The surface covered by the binder was one face of an α-helix and the edge of the neighbouring β-sheet on the small ribosomal subunit protein bS6c from Cyanophora. Acidic and polar side chains ran along the helix, while isoleucines and a phenylalanine formed a hydrophobic patch between helix and sheet. The binder was a 120-residue nanobody, numbered here sequentially along its chain. Every structure and binding outcome described below was predicted by computation, and none was measured.

Target sequence: MQVITLQKPSKKITYRTTYILKPSLTEEEITKEIEDYQKLLIDNGAEDIIIENTGKCRLAYLINKQNDGIYFQITYRGANTLVNILQRRMRLSINTLRYQTFKV

Starting nanobody sequence: EVQLAESGGGLVEPGGSLRLSCAASGRTSNILNIGWGRQAPGKQRELVATIYSGGPTTYVDSVKGRFTISRDNAKNTVYLQMNSLKPEDTAVYYCNAQYLSSSYAIENSWGQGTQVTVSS

Computed backbone of the complex, before any changes:
């Protein structure tokens, strides 16, 4: 007989994912993309979600003019599986050009 | 860009209930989250409840099970139902919204605040 021990939740780490959306998106399309990422994280147990630009949207374009889009970052706290879940969604998104995640 | 108007504060006995309302106007389709902070005398302001665009909600531990945040999409209004109120809940309560501005910046808006007093 195998005894399955219930473990306490894994230690929670704060992650920051920087992502770039297509520059052609409307305000409404950008809002929807952000909403979808927020919901995905919350539904999978994320805490302390903070969404912000990494700078002003138009200045980020000017500083990095090589077909860069609109830069955002999302900071969230939880298990490392959240990173995989979010990045998989971003990989599949036709509106997300790039993404990168760091531990904070 | 987004304006917020709170109402519903007042004086209530310990164990009582109040419902706060926050009416949003302006660029409401770009709201990413909306919620409630509070500031008690001599203390720092703290966020206590947030409803995210798309429906998920979060709460600080001290109010879980007692406070419920909800939204009426037709009225662009967010509510905070506060039950089982304690003297420690006495504070000025502020509505807060984070939204995508017309310049594609993420910005915050705060309301003017409404006083909640819990005392016998």
């Amino acid at each position: 007989m195998q005894v399955i021990t219930l473990q306490k939740p894994s230690k929670k780490i704060t992650y920051r994912t920087t992502y770039i959306l297509k520059p052609s998106l409307t305000e409404e399309e950008i809002t929807k993309e952000i909403e979808d990422y927020q919901k995905l994280l919350i539904d999978n147990g994320a805490e302390d979600i903070i969404i912000e630009n990494t700078g002003k949207c138009r200045l980020a374009y000017l500083i990095n003019k090589q077909n860069d889009g609109i830069y955002f970052q999302i900071t969230y706290r939880g298990a490392n599986t959240l990173v995989n879940i979010l990045q998989r969604r971003m990989r599949l998104s036709i509106n997300t050009l790039r993404y990168q995640t760091f531990k904070v | 860009e987004v304006q917020l108007a709170e109402s519903g504060g007042g004086l209530v006995e310990p164990g009582g209930s109040l419902r706060l309302s926050c009416a949003a106007s302006g660029r409401t389709s770009n709201i990413l989250n909306i919620g409630w902070g509070r500031q008690a005398p001599g203390k720092q302001r703290e966020l206590v409840a947030t409803i995210y665009s798309g429906g998920p909600t979060t709460y600080v531990d001290s109010v879980k099970g007692r406070f419920t945040i909800s939204r009426d999409n037709a009225k662009n209004t967010v509510y905070l139902q506060m039950n089982s109120l304690k003297p420690e809940d006495t504070a000025v309560y502020y509505c807060n919204a984070q939204y995508l501005s017309s310049s594609y910046a993420i910005e915050n808006s705060w309301g003017q605040g409404t006083q909640v007093t819990v005392s016998s």

In the starting model, the nanobody's CDR1 and CDR2 lay along the helix, reaching target residues from E27 to I42. CDR3 covered the hydrophobic patch around target I30 and F72 and hydrogen-bonded to the strand carrying target I51 and N53. Each mutant was built on and compared with the parent sequence, meaning the best design up to that point.

With R27Q in CDR1 and S53T in CDR2 applied, predicted binding was greatly reduced. In the parent, R27 formed a salt bridge with target E27, and S53 lay against target E35 and hydrogen-bonded to it. Glutamine removed the positive charge, while threonine kept the hydroxyl but added a branch beside the backbone. The mutant could not be placed reliably on the target, and the loss could not be divided between the substitutions. Neither was kept.

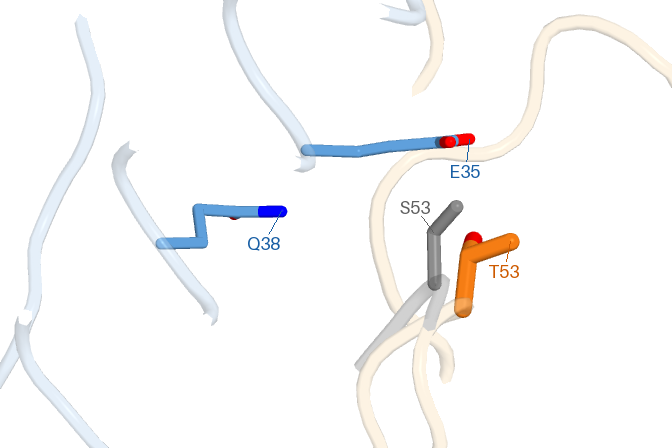
S53T is shown near target E35 and Q38, with the old side chain in gray, the new one in orange and target residues in blue. Dashes in these pictures mark polar contacts in a single prediction; the text follows the consensus of the predictions, so the two can differ.

The predicted affinity conferred by R27N with L100I trailed that of the parent sequence. L100, in CDR3, had rested against target E27, I30 and F72, and isoleucine offered the same hydrophobic bulk in a different shape. Asparagine at binder position 27 was short and neutral, so it could not reproduce the salt bridge. No dependable binding mode emerged to show which change mattered, and both were dropped.

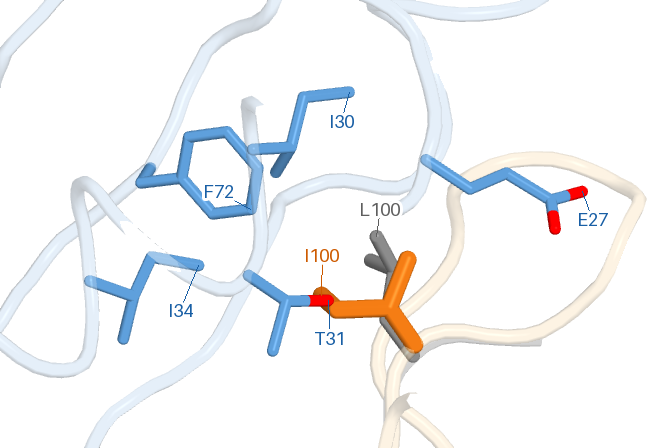
L100I is shown with target E27, I30, T31, I34 and F72.

The R27G substitution alone compromised predicted affinity. Glycine removed the whole side chain that had paired with target E27 and made CDR1 more flexible, and the modelled complex became uncertain. All three neutral replacements for R27 had now appeared in poorer mutants, which suggested that a long, positive side chain helped to anchor this end of the helix. Arginine stayed.

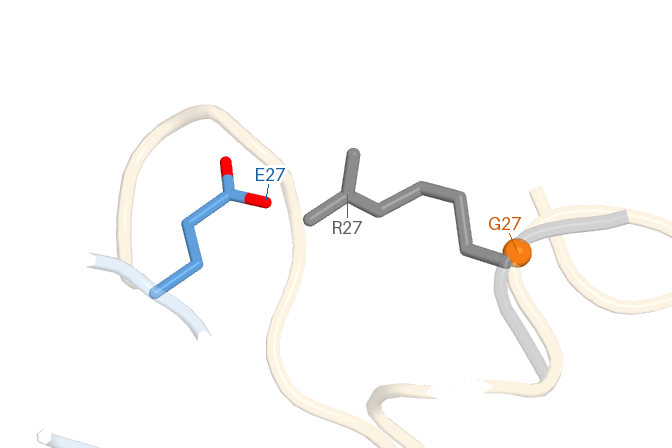
R27G is shown beside target E27.

Mutant I106Y came out sharply down in predicted affinity. In the parent, this CDR3 isoleucine sat against target I51, E52 and F72, and its backbone hydrogen-bonded to target N53. The mutant had no trustworthy placement. A plausible reading was that the large tyrosine ring did not fit where the loop ran so close to the strand, and I106 was retained.

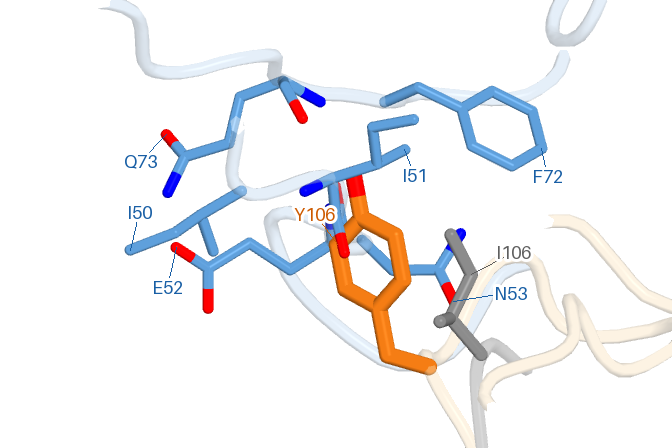
I106Y, overlaid on the earlier design's pose, is shown with target I50, I51, E52, N53, F72 and Q73.

With L100I and S103D applied together in CDR3, modelled binding was reduced. S103 had only grazed target C57, whereas L100 reached into the hydrophobic patch. Aspartate brought a negative charge to a loop facing several glutamates, which may have been unfavourable. However, the mutant's position on the target was unresolved, and L100I had again been tested only in company. The parent sequence was unchanged.

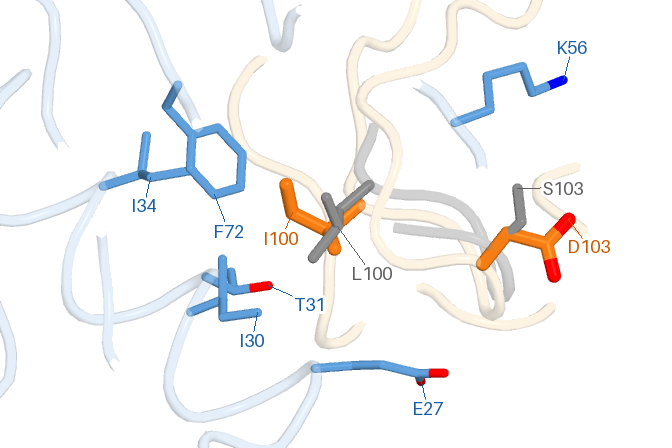
L100I and S103D are shown with target E27, I30, T31, I34, K56 and F72.

The computed affinity conferred by I31K with L100T fell short of the parent's. I31, in CDR1, had made only marginal contact with target E35. Lysine might in principle have paired with that glutamate, but the model gave no reliable arrangement in which to check. Threonine at position 100 was smaller and more polar than leucine, and probably less suited to target I30 and F72. The effects were not separated, and the pair was discarded.

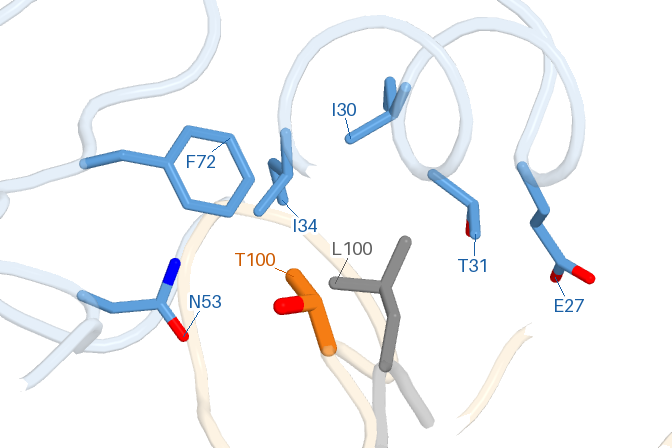
L100T, overlaid on the earlier design's pose, is shown with target E27, I30, T31, I34, N53 and F72.

The CDR3 substitutions Y104K and I106V left predicted affinity about the same. Y104 had lain against target E27, I30 and I70, with a backbone hydrogen bond to target N53. Lysine kept that bond and the I30 contact, gave up the other packing, and donated a hydrogen bond to the backbone of target L25. V106 still met target I51, E52 and F72, but packed against N53 without the earlier backbone bond. Gains and losses appeared to balance, so the parent sequence stood.

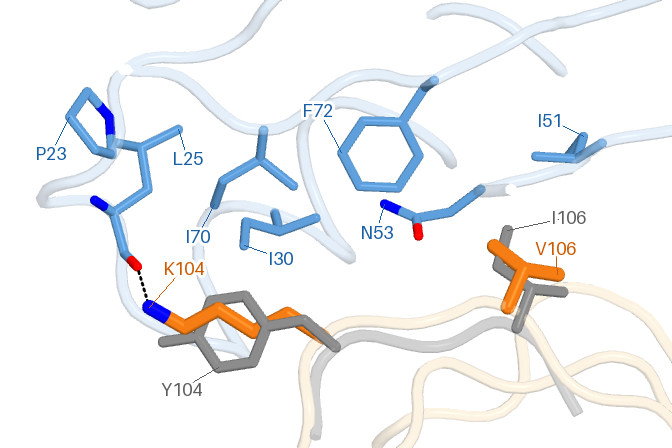
Y104K and I106V are shown with target P23, L25, I30, I51, N53, I70 and F72.

For the mutant carrying G54E and S103V, predicted affinity was far down. Both original residues were peripheral, with G54 in CDR2 just brushing target K39 and S103 just brushing target C57. Glutamate could have complemented that lysine, but it would also have been close to target E35, and valine put a branched hydrophobic group in place of a small polar one. With no credible model of the complex, the cause remained open. Neither substitution was carried forward.

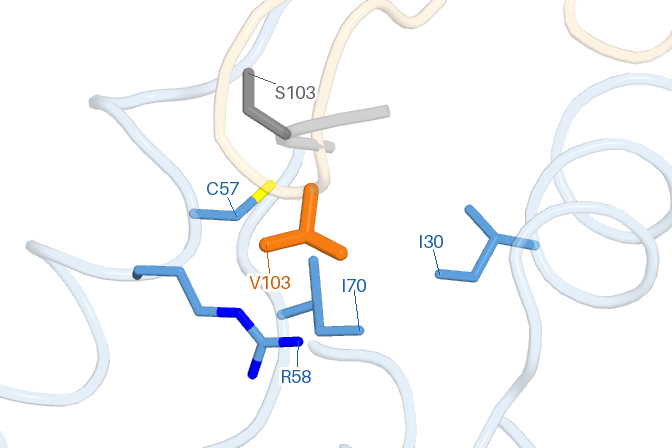
S103V, overlaid on the earlier design's pose, is shown with target I30, C57, R58 and I70.

With Y104R and A105H applied in CDR3, predicted binding was enhanced. Arginine preserved the tyrosine's packing against target I30 and I70 and its backbone bond to target N53, though not its contact with E27. It also hydrogen-bonded to the backbone of target P23 and L25, in the loop before the helix. Its long stem could cover hydrophobic surface while its guanidinium group reached carbonyl oxygens, doing more than lysine had. H105 packed against target N53, which alanine had scarcely reached. Either substitution could have supplied the gain, and both entered the parent sequence.

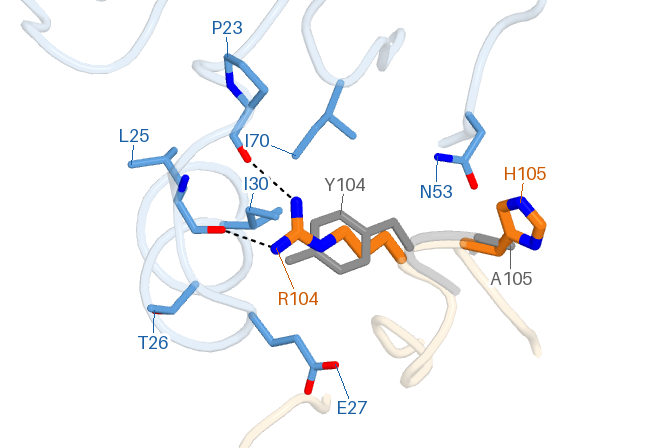
Y104R and A105H are shown with target P23, L25, T26, E27, I30, N53 and I70.

The predicted affinity conferred by I31F trailed that of this new parent. The phenylalanine found little to bind, exchanging a glancing contact with target E35 for one with target T31. Around it, binder N30 switched its hydrogen bond from target T31 to E27, and binder S53 lost its bond to target E35. Binder Y52 gained contact with target I49, and the backbone of binder G54 bonded to target E35. The ring seemed to have shifted its neighbours without adding useful packing of its own, and it was not kept.

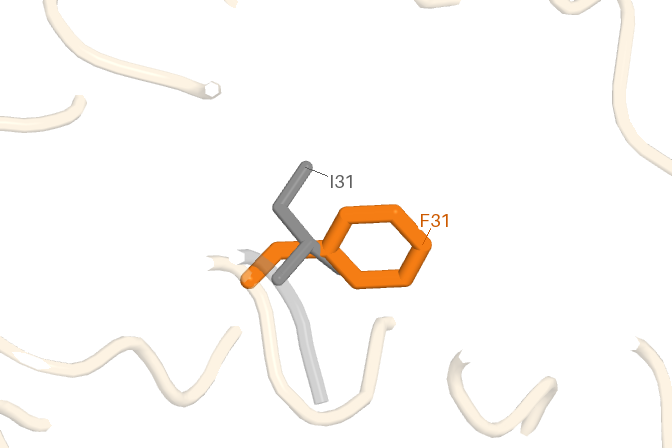
I31F is shown, with no target residue close enough to be drawn.

Combining I31F with S101D also compromised predicted affinity. F31 again only skimmed target T31, and D101 in CDR3 stayed at the fringe of target E27, as serine had. Binder N30 gained packing and a hydrogen bond with target E27, and binder T58 met target I42. An aspartate near a glutamate was unlikely to help, but since I31F had already fared worse alone, no separate penalty could be assigned to it. Both were set aside.

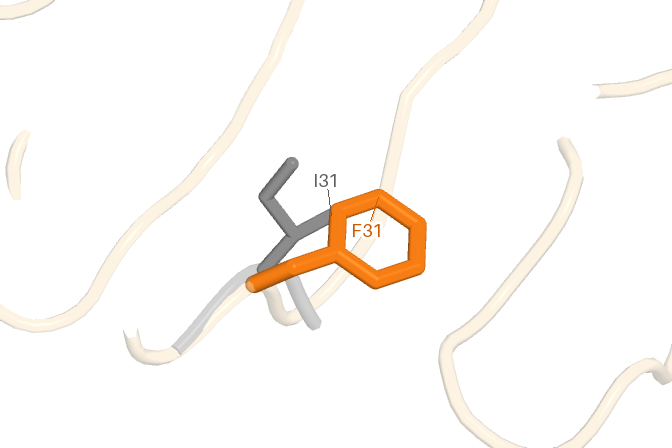
I31F is shown in the double mutant, with no target residue near enough to be included.

Mutant G54A came out up in predicted affinity. The added methyl group turned a marginal approach to target K39 into real packing, presumably along the hydrocarbon part of the lysine. Alanine may also have steadied CDR2, without the bulk or charge of the glutamate tried earlier. The gain came even though target Q38 lost its hydrogen bonds to binder N33 and the backbone of binder L32. A54 joined the parent sequence.

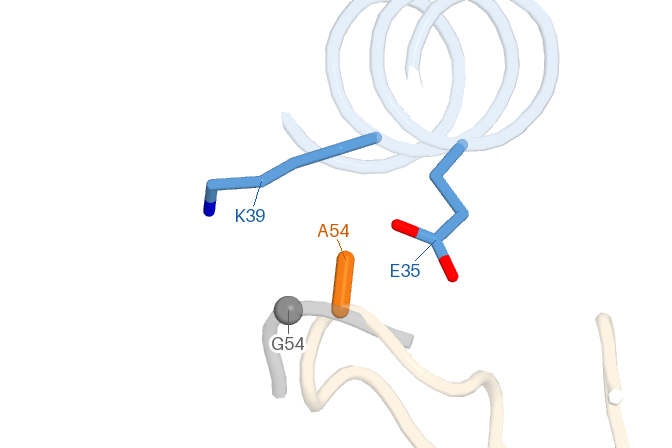
G54A is shown with target E35 and K39.

With Y52L applied in CDR2, modelled binding was greatly reduced. The tyrosine had spanned target Q38 and I42, a helical turn apart, whereas leucine reached only Q38. Hydrophobic character alone was apparently insufficient, and the length and flat face of the ring seemed necessary to cover this end of the helix. Y52 stayed.

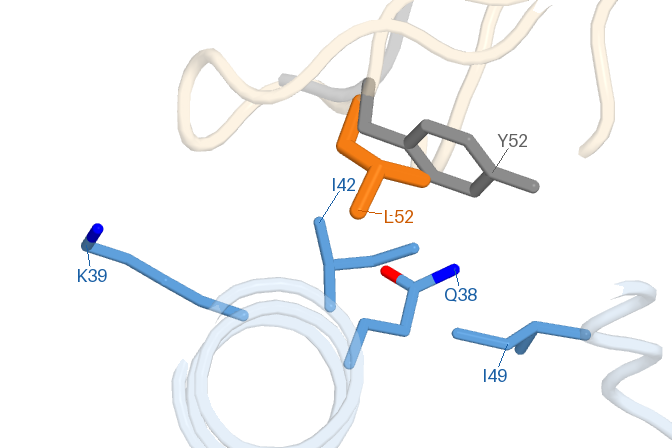
Y52L is shown with target Q38, K39, I42 and I49.

The predicted affinity conferred by A54N with P56T lay far below the parent's. A54 had been in contact with target K39, and P56 with target I42. The mutant replaced both compact, nonpolar CDR2 residues with polar ones and removed the proline's restraint on the backbone. Its binding mode was undetermined, so poorer packing and a looser loop were only possible explanations. Neither substitution was adopted.

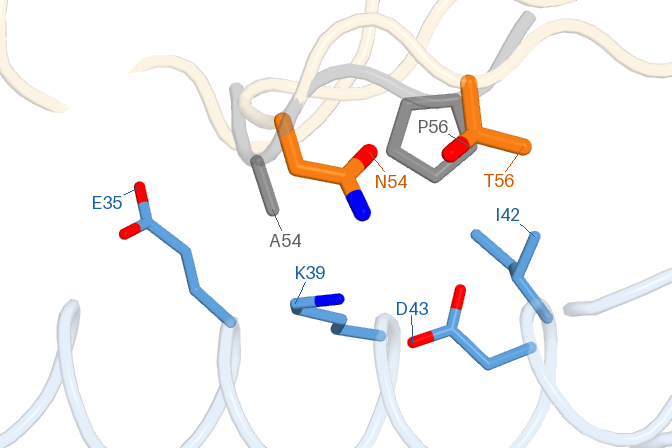
P56T and A54N are shown with target E35, K39, I42 and D43.

The S53R and L100I substitutions together boosted predicted affinity. Where serine had hydrogen-bonded to target E35, arginine formed a salt bridge and lay along both T31 and E35. I100 kept contact with target E27 and I30 but traded F72 for T31 and I34 on the helix. Binder N30 gained packing against target E27 and T31, and binder A54 against target E35, while R104 lost its backbone bond to target N53. L100I had appeared in two poorer mutants, so its effect may have depended on its partners, or R53 may have supplied the benefit. Both were carried forward.

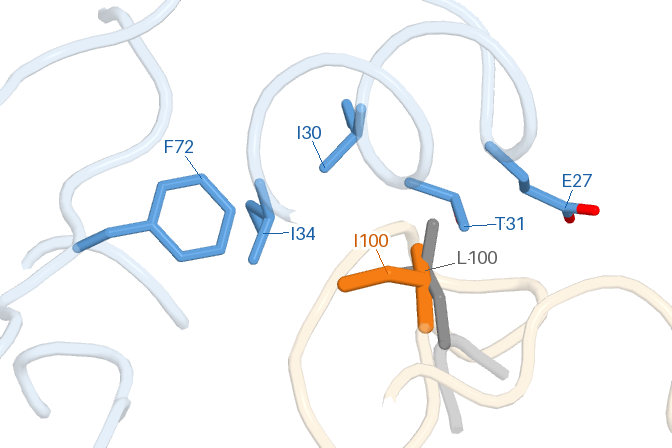
L100I is shown among target E27, I30, T31, I34 and F72.

For mutant S101G, predicted affinity was essentially flat. Serine and glycine both sat at the very edge of target E27, so the hydroxyl appeared to contribute little. The parent sequence kept S101.

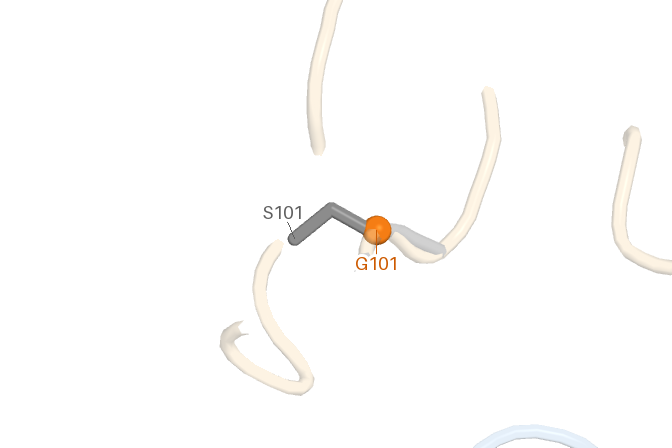
S101G is shown, with no target residue within drawing distance.

The best design overall therefore carried S53R, G54A, L100I, Y104R and A105H. Its predicted binding was far better than that of the starting nanobody, and its interface was modelled with confidence.

Final nanobody sequence: EVQLAESGGGLVEPGGSLRLSCAASGRTSNILNIGWGRQAPGKQRELVATIYRAGPTTYVDSVKGRFTISRDNAKNTVYLQMNSLKPEDTAVYYCNAQYISSSRHIENSWGQGTQVTVSS

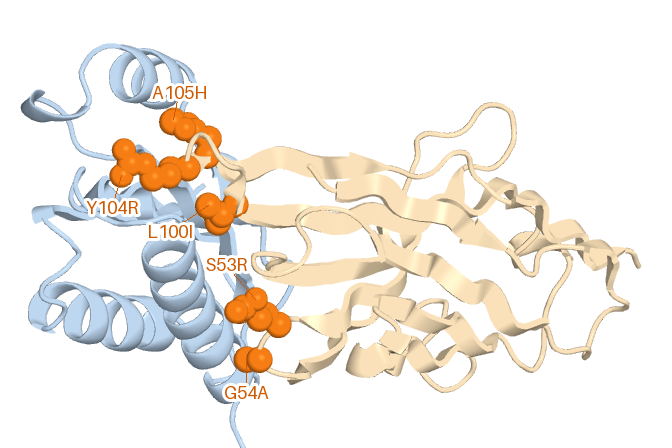
The whole final complex is shown with the target in pale blue, the binder in pale orange and the side chains that differ from the start as orange spheres.

Taken together, the predictions favoured a binder that met the helix's glutamates with long positive side chains, R27 for target E27 and R53 for target E35. In CDR2 they favoured an aromatic ring at position 52 across target Q38 and I42, a small nonpolar residue at 54 against target K39, and proline at 56 beside target I42. In CDR3 they favoured compact aliphatic residues at 100 and 106, covering target I30, I34, I51 and F72, and an arginine at 104 reaching the backbone of target P23 and L25, with H105 against target N53. Binder N30, L32 and Q98 also contacted the target throughout the starting and final models, but were never varied.

The predictions argued most directly against stripping the side chain from binder position 27, replacing the ring at 52 with leucine, or putting an aromatic residue at 31 or 106. Added acidic residues, and polar replacements at 54, 56 and 100, were also disfavoured, although that evidence came only from double mutants.